# Reshaping a minibinder against a transposase domain protein

The surface covered by this binder lies toward the C-terminal end of its target, a transposase IS204/IS1001/IS1096/IS1165 zinc-finger domain-containing protein from Cyanophyceae. It consists of helical stretches, a short loop and the tail of the chain shown, which may be just one domain of the protein.

Target sequence: MASTRELKILTQLLNLEGIKVISFRQYKGLGIILQIESVSNESICPRCGIKTRQLHQNHKYIIKDLPWGEQQVFLEINKRQFKCKKCQKPFTEDLYFVAKRRKYTKRLANKTVKELLKSDIQTIAIKGNLTTGEIEKMLQDASRENTD

The starting minibinder has 67 residues: DRDREIERTLELMREELKKYPGVSDKEVEEVVEEARRKVKGMDLFYALIMIRNLAIRAKREAEARRQ

Modelled complex:
């Protein structure tokens, strides 16, 4: 069981605003799983713009992040579903550091797209333990996000 | 124009793959249509990267079959 000091150091190394590491473990020789949670207990309804703290349910997600040297890094989070106070409909929180509807961080996607300038998808997929489909989505997503 | 440049690049890819050993005419058209679909709505810079990589993939697959 990790000490409070170890978890604080991991939280600092992770360097995701508003996110803390609450535990970690090895993942079957692939690398490290960091169990994380948001420090905030509220979210904003995408339909109404109203803040709510009313939880509906949550689901466990595993998200790929930037590796630590040769170690693959995965983030495990209970992704929360809230209920909007105004429209009374559920919505899933938006995790700012995760690519929308993807299972990898935005920073992993950004680094991967930059690597495509000097390499190719197949080479990057093998080295980064990513599928070619994931990398293609990263490229497509990057195009959309940079059109402003 | 961005759409014109994408279509020009797709035509160049088509001609390149038609001449590449081990890529059938059917496969060439499949790759071109895949590329067209995948780059739809993409900024030109990123679209050209996608097209280049689909061409690389097709060539590597043909080389693997030949060996």
């Amino acid at each position: 069981m990790a000490s409070t000091r170890e978890l604080k150091i991991l939280t600092q190394l992770l360097n995701l605003e508003g996110i803390k590491v609450i535990s970690f473990r090895q993942y079957k020789g692939l690398g490290i799983i960091l169990q994380i949670e948001s420090v905030s207990n509220e979210s904003i309804c995408p339909r109404c713009g109203i803040k709510t703290r009313q939880l509906h349910q949550n689901h466990k997600y595993i998200i790929k992040d930037l590796p630590w040297g040769e170690q693959q890094v995965f983030l495990e989070i209970n992704k929360r579903q809230f209920k909007c106070k105004k429209c009374q409909k559920p919505f899933t929180e938006d995790l700012y550091f995760v690519a929308k509807r993807r299972k990898y961080t935005k920073r992993l996607a950004n680094k991967t797209v930059k690597e495509l300038l000097k390499s190719d998808i197949q080479t990057i997929a093998i080295k980064g333990n990513l599928t070619t489909g994931e990398i293609e989505k990263m490229l497509q997503d990057a195009s959309r996000e940079n059109t402003d | 124009d961005r759409d014109r440049e994408i279509e020009r690049t797709l035509e160049l890819m088509r001609e390149e793959l038609k001449k590449y050993p081990g890529v059938s005419d059917k496969e060439v058209e499949e790759v071109v249509e895949e590329a067209r679909r995948k780059v739809k709505g993409m900024d030109l810079f990123y679209a050209l990267i996608m097209i280049r990589n689909l061409a690389i993939r097709a060539k590597r697959e043909a080389e693997a079959r030949r060996q």

All structures and binding effects here are computed, so however reasonable they look, they remain predictions without measurements behind them. Each variant makes one replacement in the parent sequence, the best design up to that point. Replaced residues always belong to the binder.

## 1. Position 42

What happens when we change methionine 42 to tryptophan, in a binder loop? Predicted affinity rises. The starting design cannot be placed reliably on the target, whereas this variant docks with Trp42 against the target's Leu139, Gln140 and Ser143. The broad, rigid ring probably gives the loop a firm seat on that helix. Trp42 enters the parent sequence.

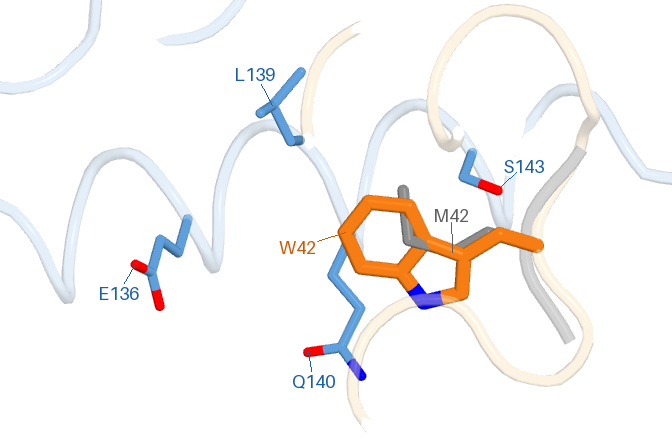
Methionine 42 to tryptophan near target Glu136, Leu139, Gln140 and Ser143, with the old side chain gray, the new one orange and target residues blue. Each close-up shows one of several predicted models, with close polar atoms joined by dashes; the text counts only contacts that most of the models share.

## 2. Position 53

How does asparagine 53 to histidine fare in the binder's third helix? The modelled interface deteriorates sharply. Asn53 rests against target Asp120 and Ile121 and hydrogen-bonds to the Ile121 backbone, but with histidine no dependable docking emerges. A ring may be too bulky where a small amide fits against the main chain. Asn53 stays.

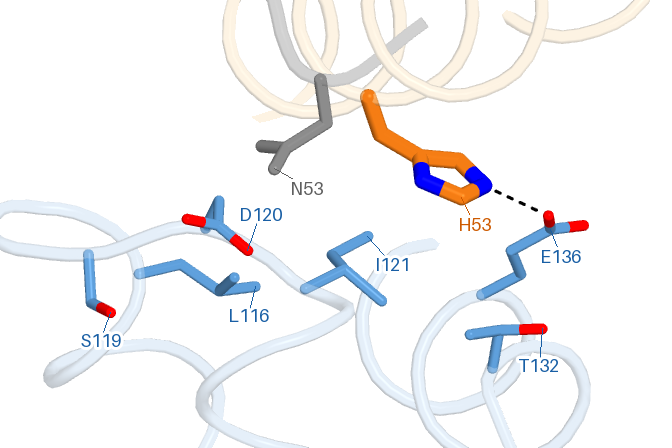
Asparagine 53 to histidine, with target Asp120, Ile121 and their neighbors.

## 3. Position 49

And isoleucine 49 to valine, in the same helix? This variant is predicted to bind more weakly. Either residue touches target Leu116 and Leu139, but valine is a carbon smaller and presumably fills the space between these leucines less completely. The parent keeps isoleucine.

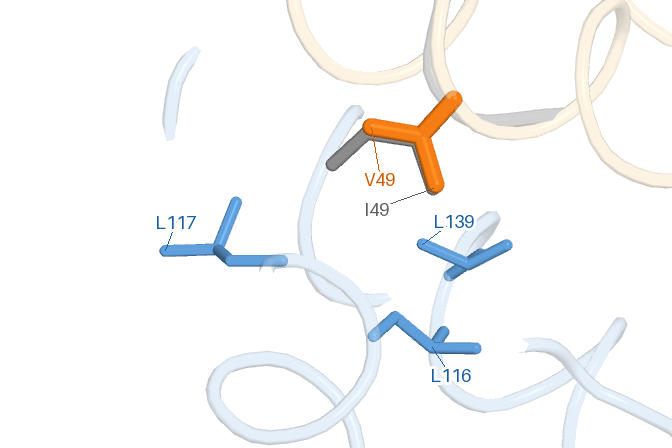
Isoleucine 49 to valine, with target Leu116, Leu117 and Leu139.

## 4. Position 60

What follows from reversing a charge farther along that helix, arginine 60 to aspartate? Predicted affinity hardly moves. Arg60 forms a salt bridge with target Asp120 and a hydrogen bond to Gln122, while aspartate holds no lasting contact. The contacts do not explain why this loss costs so little. Arg60 is retained.

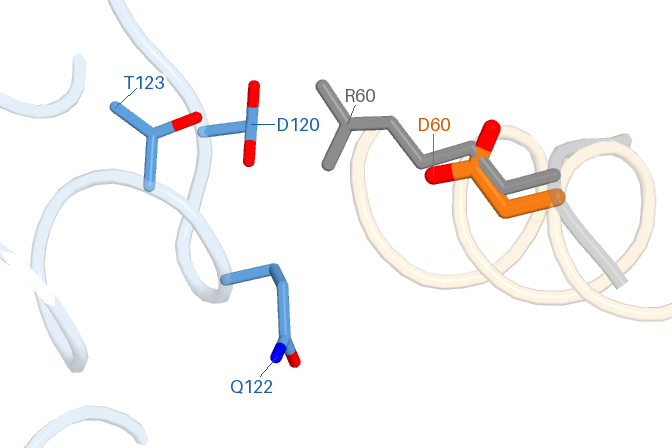
Arginine 60 to aspartate, with target Asp120, Gln122 and Thr123.

## 5. Position 46

Near the start of the third helix, what does tyrosine 46 to leucine do? It is strongly disfavored by the calculation. Tyr46 lies against target Val113, Ala142, Ser143 and Asn146, and also hydrogen-bonds to Asn146. With leucine, the binder's placement becomes uncertain. Leucine lacks both the ring's reach and its hydroxyl, and either loss could matter. Tyrosine remains.

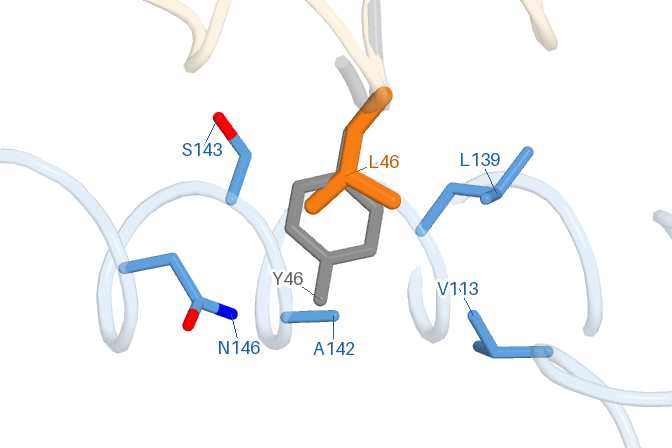
Tyrosine 46 to leucine, with target Val113, Leu139, Ala142, Ser143 and Asn146.

## 6. Position 50

One helical turn on, what comes of methionine 50 to histidine? The modelled interaction gets weaker. Met50 touches target Glu136, and histidine touches Leu139 as well. Elsewhere, binder Ile49 picks up target Leu117, and binder Arg60 gains a hydrogen bond to Thr123. Added contacts evidently need not help, and a polar ring may suit this spot less than a flexible nonpolar chain. We keep methionine.

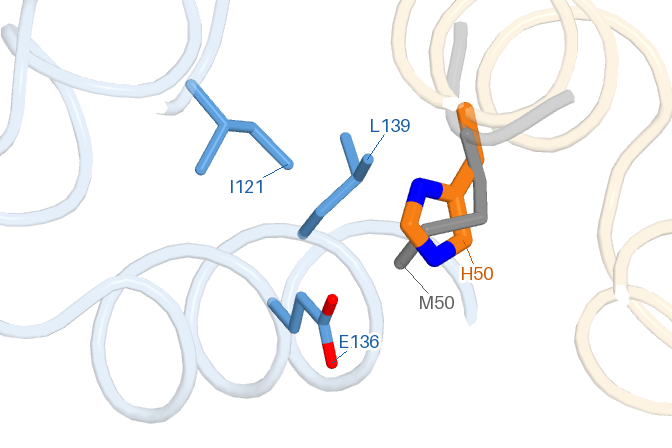
Methionine 50 to histidine, with target Ile121, Glu136 and Leu139.

## 7. Position 48

What would you expect from leucine 48 to lysine, also in the third helix? Predicted affinity rises substantially. Neither residue makes persistent contact with the target, so the interface offers no direct explanation. Lysine might suit a solvent-facing position better, or add a helpful distant charge, but these are conjectures. Lys48 is carried forward.

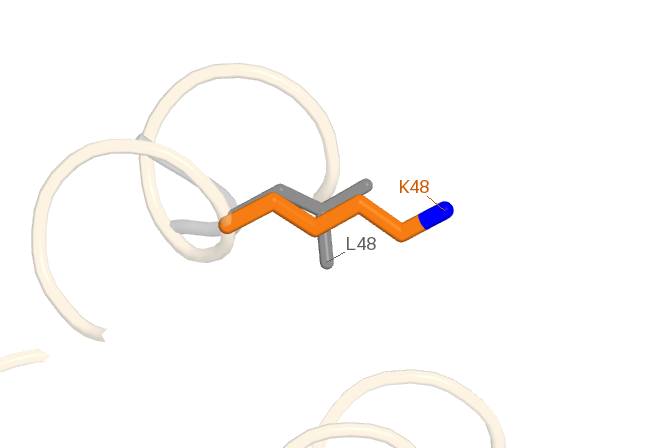
Leucine 48 to lysine, with no target residue near enough to be drawn.

## 8. Position 43

Back in the loop, how does the complex respond to aspartate 43 to asparagine? The modelled interface improves. Like aspartate, asparagine touches target Ser143 and bonds to it through the binder's backbone. It also meets Asp148, hydrogen-bonding to that residue and to the backbone of Asn146, while binder Arg2 gains a salt bridge with Asp148. Swapping a negative charge for a hydrogen-bond donor probably lets the acidic tail settle closer. Asn43 joins the parent sequence.

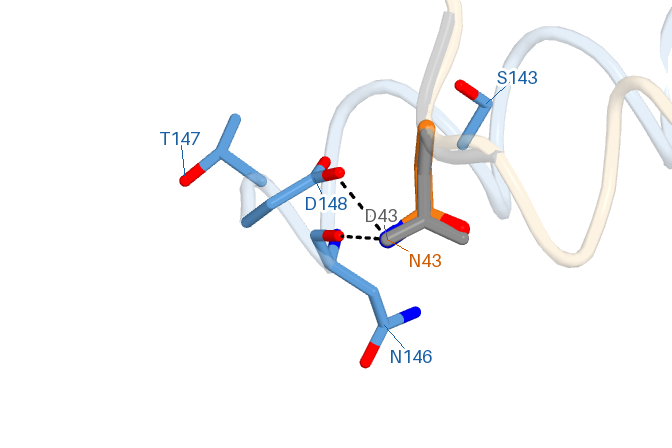
Aspartate 43 to asparagine, with target Ser143, Asn146, Thr147 and Asp148.

## 9. Position 43

What about asparagine 43 to glutamate? The variant is predicted to bind far more weakly. Only the backbone hydrogen bond to target Ser143 survives, and the links to Asn146 and Asp148 disappear. Like aspartate, glutamate cannot supply the amide's donor group and likely repels Asp148. Asparagine holds its place.

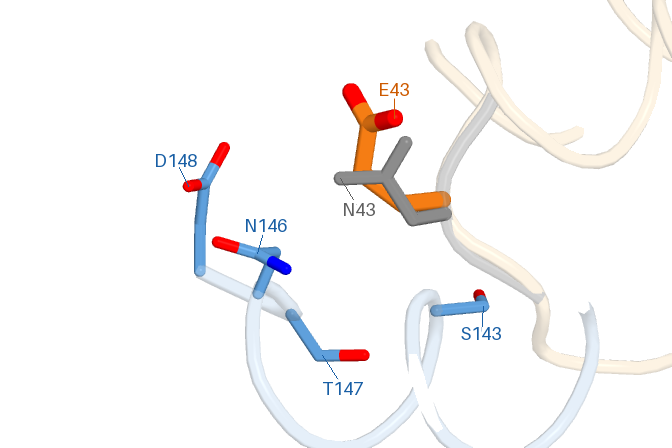
Asparagine 43 to glutamate, with target Ser143, Asn146, Thr147 and Asp148.

## 10. Position 38

In the second helix, what is the effect of lysine 38 to arginine? The modelled interaction is essentially unchanged. Each forms a salt bridge with target Glu136, suggesting that either long, positive side chain serves here. The parent continues with lysine.

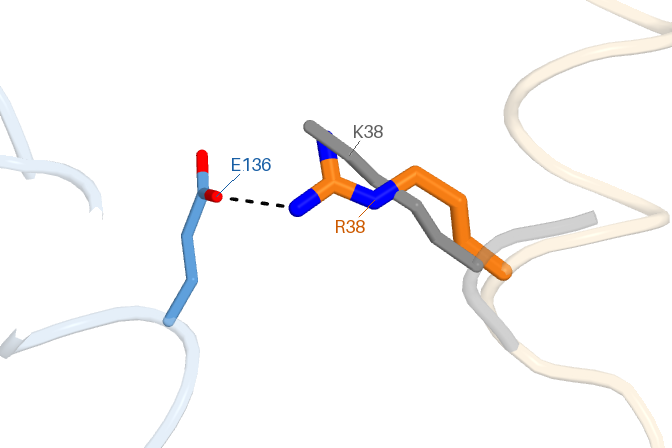
Lysine 38 to arginine, with target Glu136.

## 11. Position 60

Where does arginine 60 to asparagine take us? Predicted affinity falls steeply. Asparagine preserves the hydrogen bond to target Gln122 but gives up the salt bridge with Asp120. Blaming the bridge is tempting, yet aspartate lost it too, at little cost. The parent sequence has changed since then, which may matter, but the contacts leave the difference unexplained. Arg60 stays.

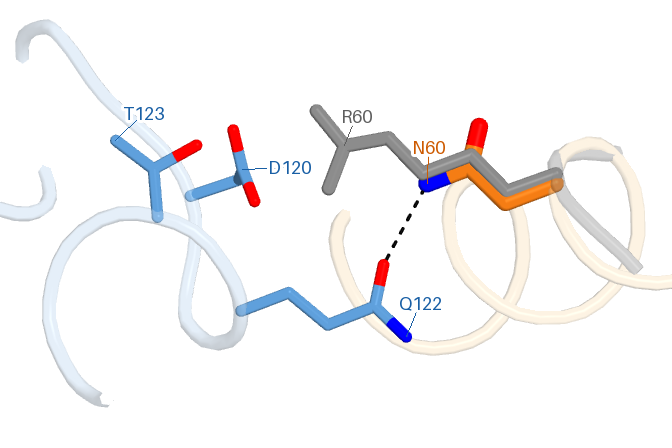
Arginine 60 to asparagine, with target Asp120, Gln122 and Thr123.

## 12. Position 50

How is methionine 50 to leucine received? The calculation has no clear preference. In the present parent, Met50 lies against target Glu136 and Leu139, and leucine does likewise. Together with the histidine result, this suggests that a medium-sized aliphatic side chain suits the position. Methionine is kept.

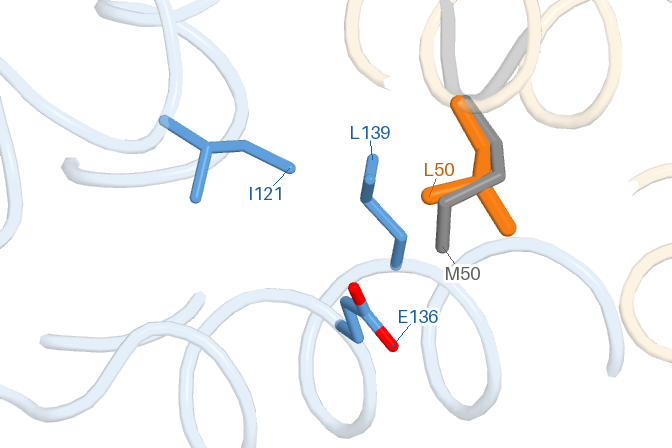
Methionine 50 to leucine, with target Ile121, Glu136 and Leu139.

## 13. Position 42

What happens with tryptophan 42 to phenylalanine? The modelled interaction weakens. Phenylalanine still meets target Leu139, Gln140 and Ser143, and binder Lys38 now leans on Glu136. However, the adjacent Asn43 loses its packing against Ser143 and its hydrogen bond to Asp148. Tryptophan's larger ring may position the whole loop better than phenylalanine or methionine can, and it remains in the parent.

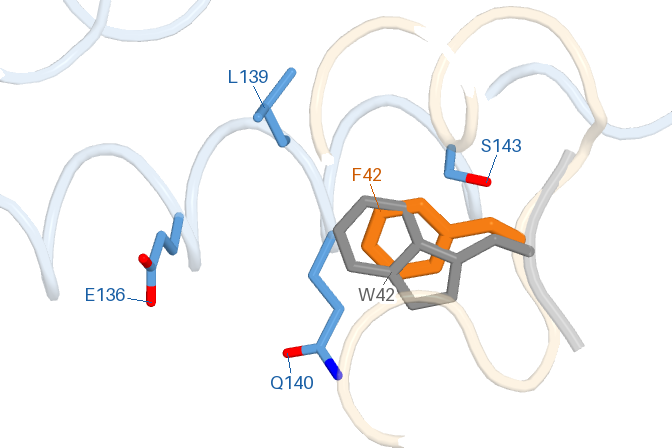
Tryptophan 42 to phenylalanine, with target Glu136, Leu139, Gln140 and Ser143.

## 14. Position 53

And if we change asparagine 53 to tyrosine? The calculation disfavors it heavily. Tyrosine touches target Ile121, Ala125, Thr132 and Ile135, but forfeits the Asp120 contact and the backbone bond to Ile121.

The binder also moves. Its Lys38 and Trp42 gain packing against target Glu136, its Tyr46 trades Val113 for Leu117, and its Arg52 loses hydrogen bonds to the backbone of Leu116 and Ser119. As with histidine, a ring seems incompatible with the snug fit of asparagine, which stays.

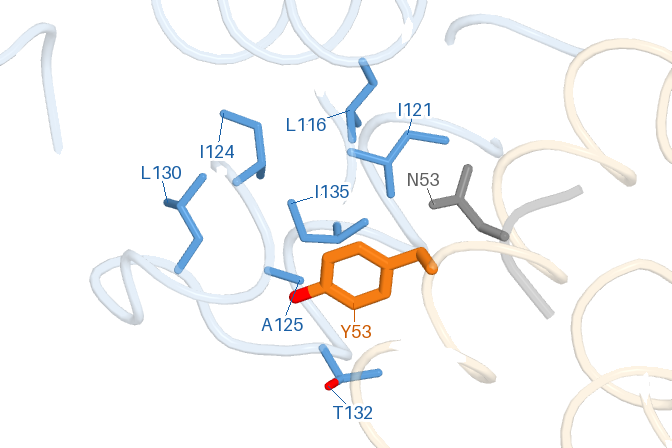
Asparagine 53 to tyrosine, with target Ile121, Ala125, Thr132, Ile135 and their neighbors.

## 15. Position 49

What does isoleucine 49 to arginine bring? Predicted affinity falls. Arginine hydrogen-bonds to the backbone of target Leu116 but abandons the nonpolar contacts with Leu116 and Leu139. Binder Arg52 loses its own bond to Leu116, and binder Arg2 its salt bridge with Asp148. Considering valine too, this spot appears to need both hydrophobicity and enough bulk. Ile49 is retained.

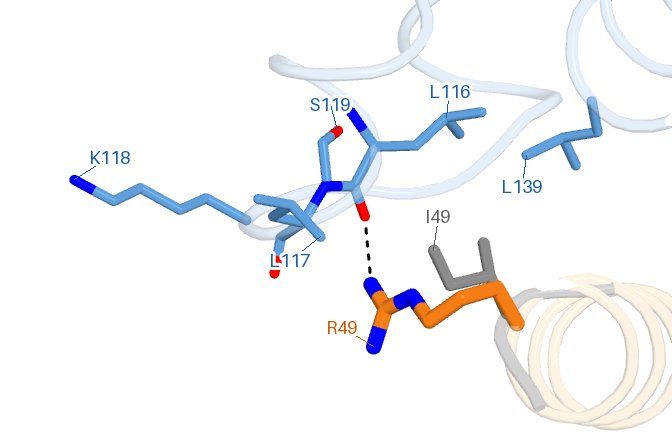
Isoleucine 49 to arginine, with target Leu116, Leu139 and nearby residues.

## 16. Position 2

In the first helix, how does arginine 2 to lysine compare? It is predicted to bind about as tightly as the parent. Arg2 lies against target Asp148 and forms a salt bridge with it, whereas lysine only grazes it. That bridge at the chain's end may therefore contribute little. Arginine stays.

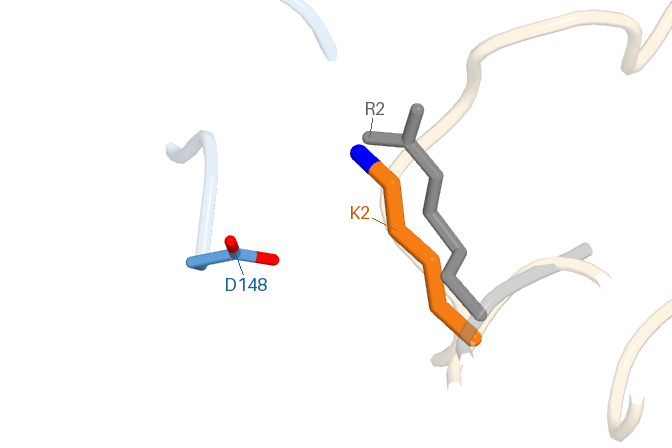
Arginine 2 to lysine, with target Asp148.

## The resulting design

The best design overall is variant 8, which combines methionine 42 to tryptophan, leucine 48 to lysine and aspartate 43 to asparagine. It is predicted to bind far more tightly than the start, with a confidently modelled interface.

Final sequence: DRDREIERTLELMREELKKYPGVSDKEVEEVVEEARRKVKGWNLFYAKIMIRNLAIRAKREAEARRQ

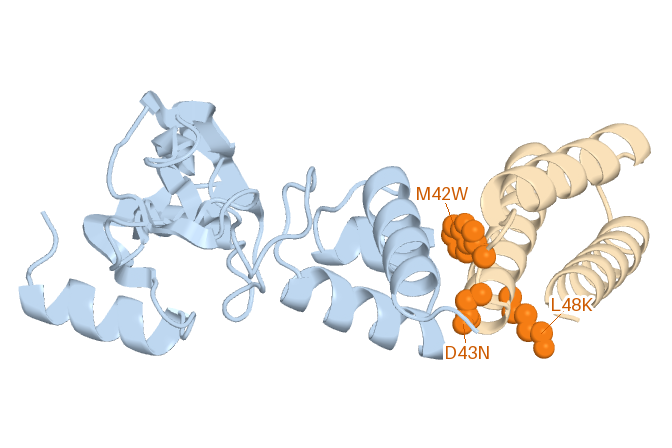
The whole final complex, with the target pale blue, the binder pale orange and side chains that differ from the start as orange spheres.

## What this target wants from a binder

The predictions favor an interface carried by the binder's third helix and the loop before it. They prefer tryptophan at 42 over target Leu139, Gln140 and Ser143, tyrosine at 46 reaching Val113 and Asn146, and isoleucine at 49 between Leu116 and Leu139. Methionine or leucine serves at 50. Small neutral amides are favored at 43, beside the target's acidic tail, and at 53, against the Ile121 backbone.

Around this core, lysine and arginine do equally well at binder positions 2 and 38, and lysine is much preferred to leucine at 48, away from the target. Arginine is a reasonable choice at 60, although the evidence there is mixed. Binder Phe45, Arg52 and Ile56 also meet the target, but their preferences are untested.

The calculations argue against acids at 43, rings at 53, smaller side chains at 42, leucine at 46, valine or arginine at 49, histidine at 50 and asparagine at 60. They favor side chains whose size and polarity match their spot over those that merely touch more of the target.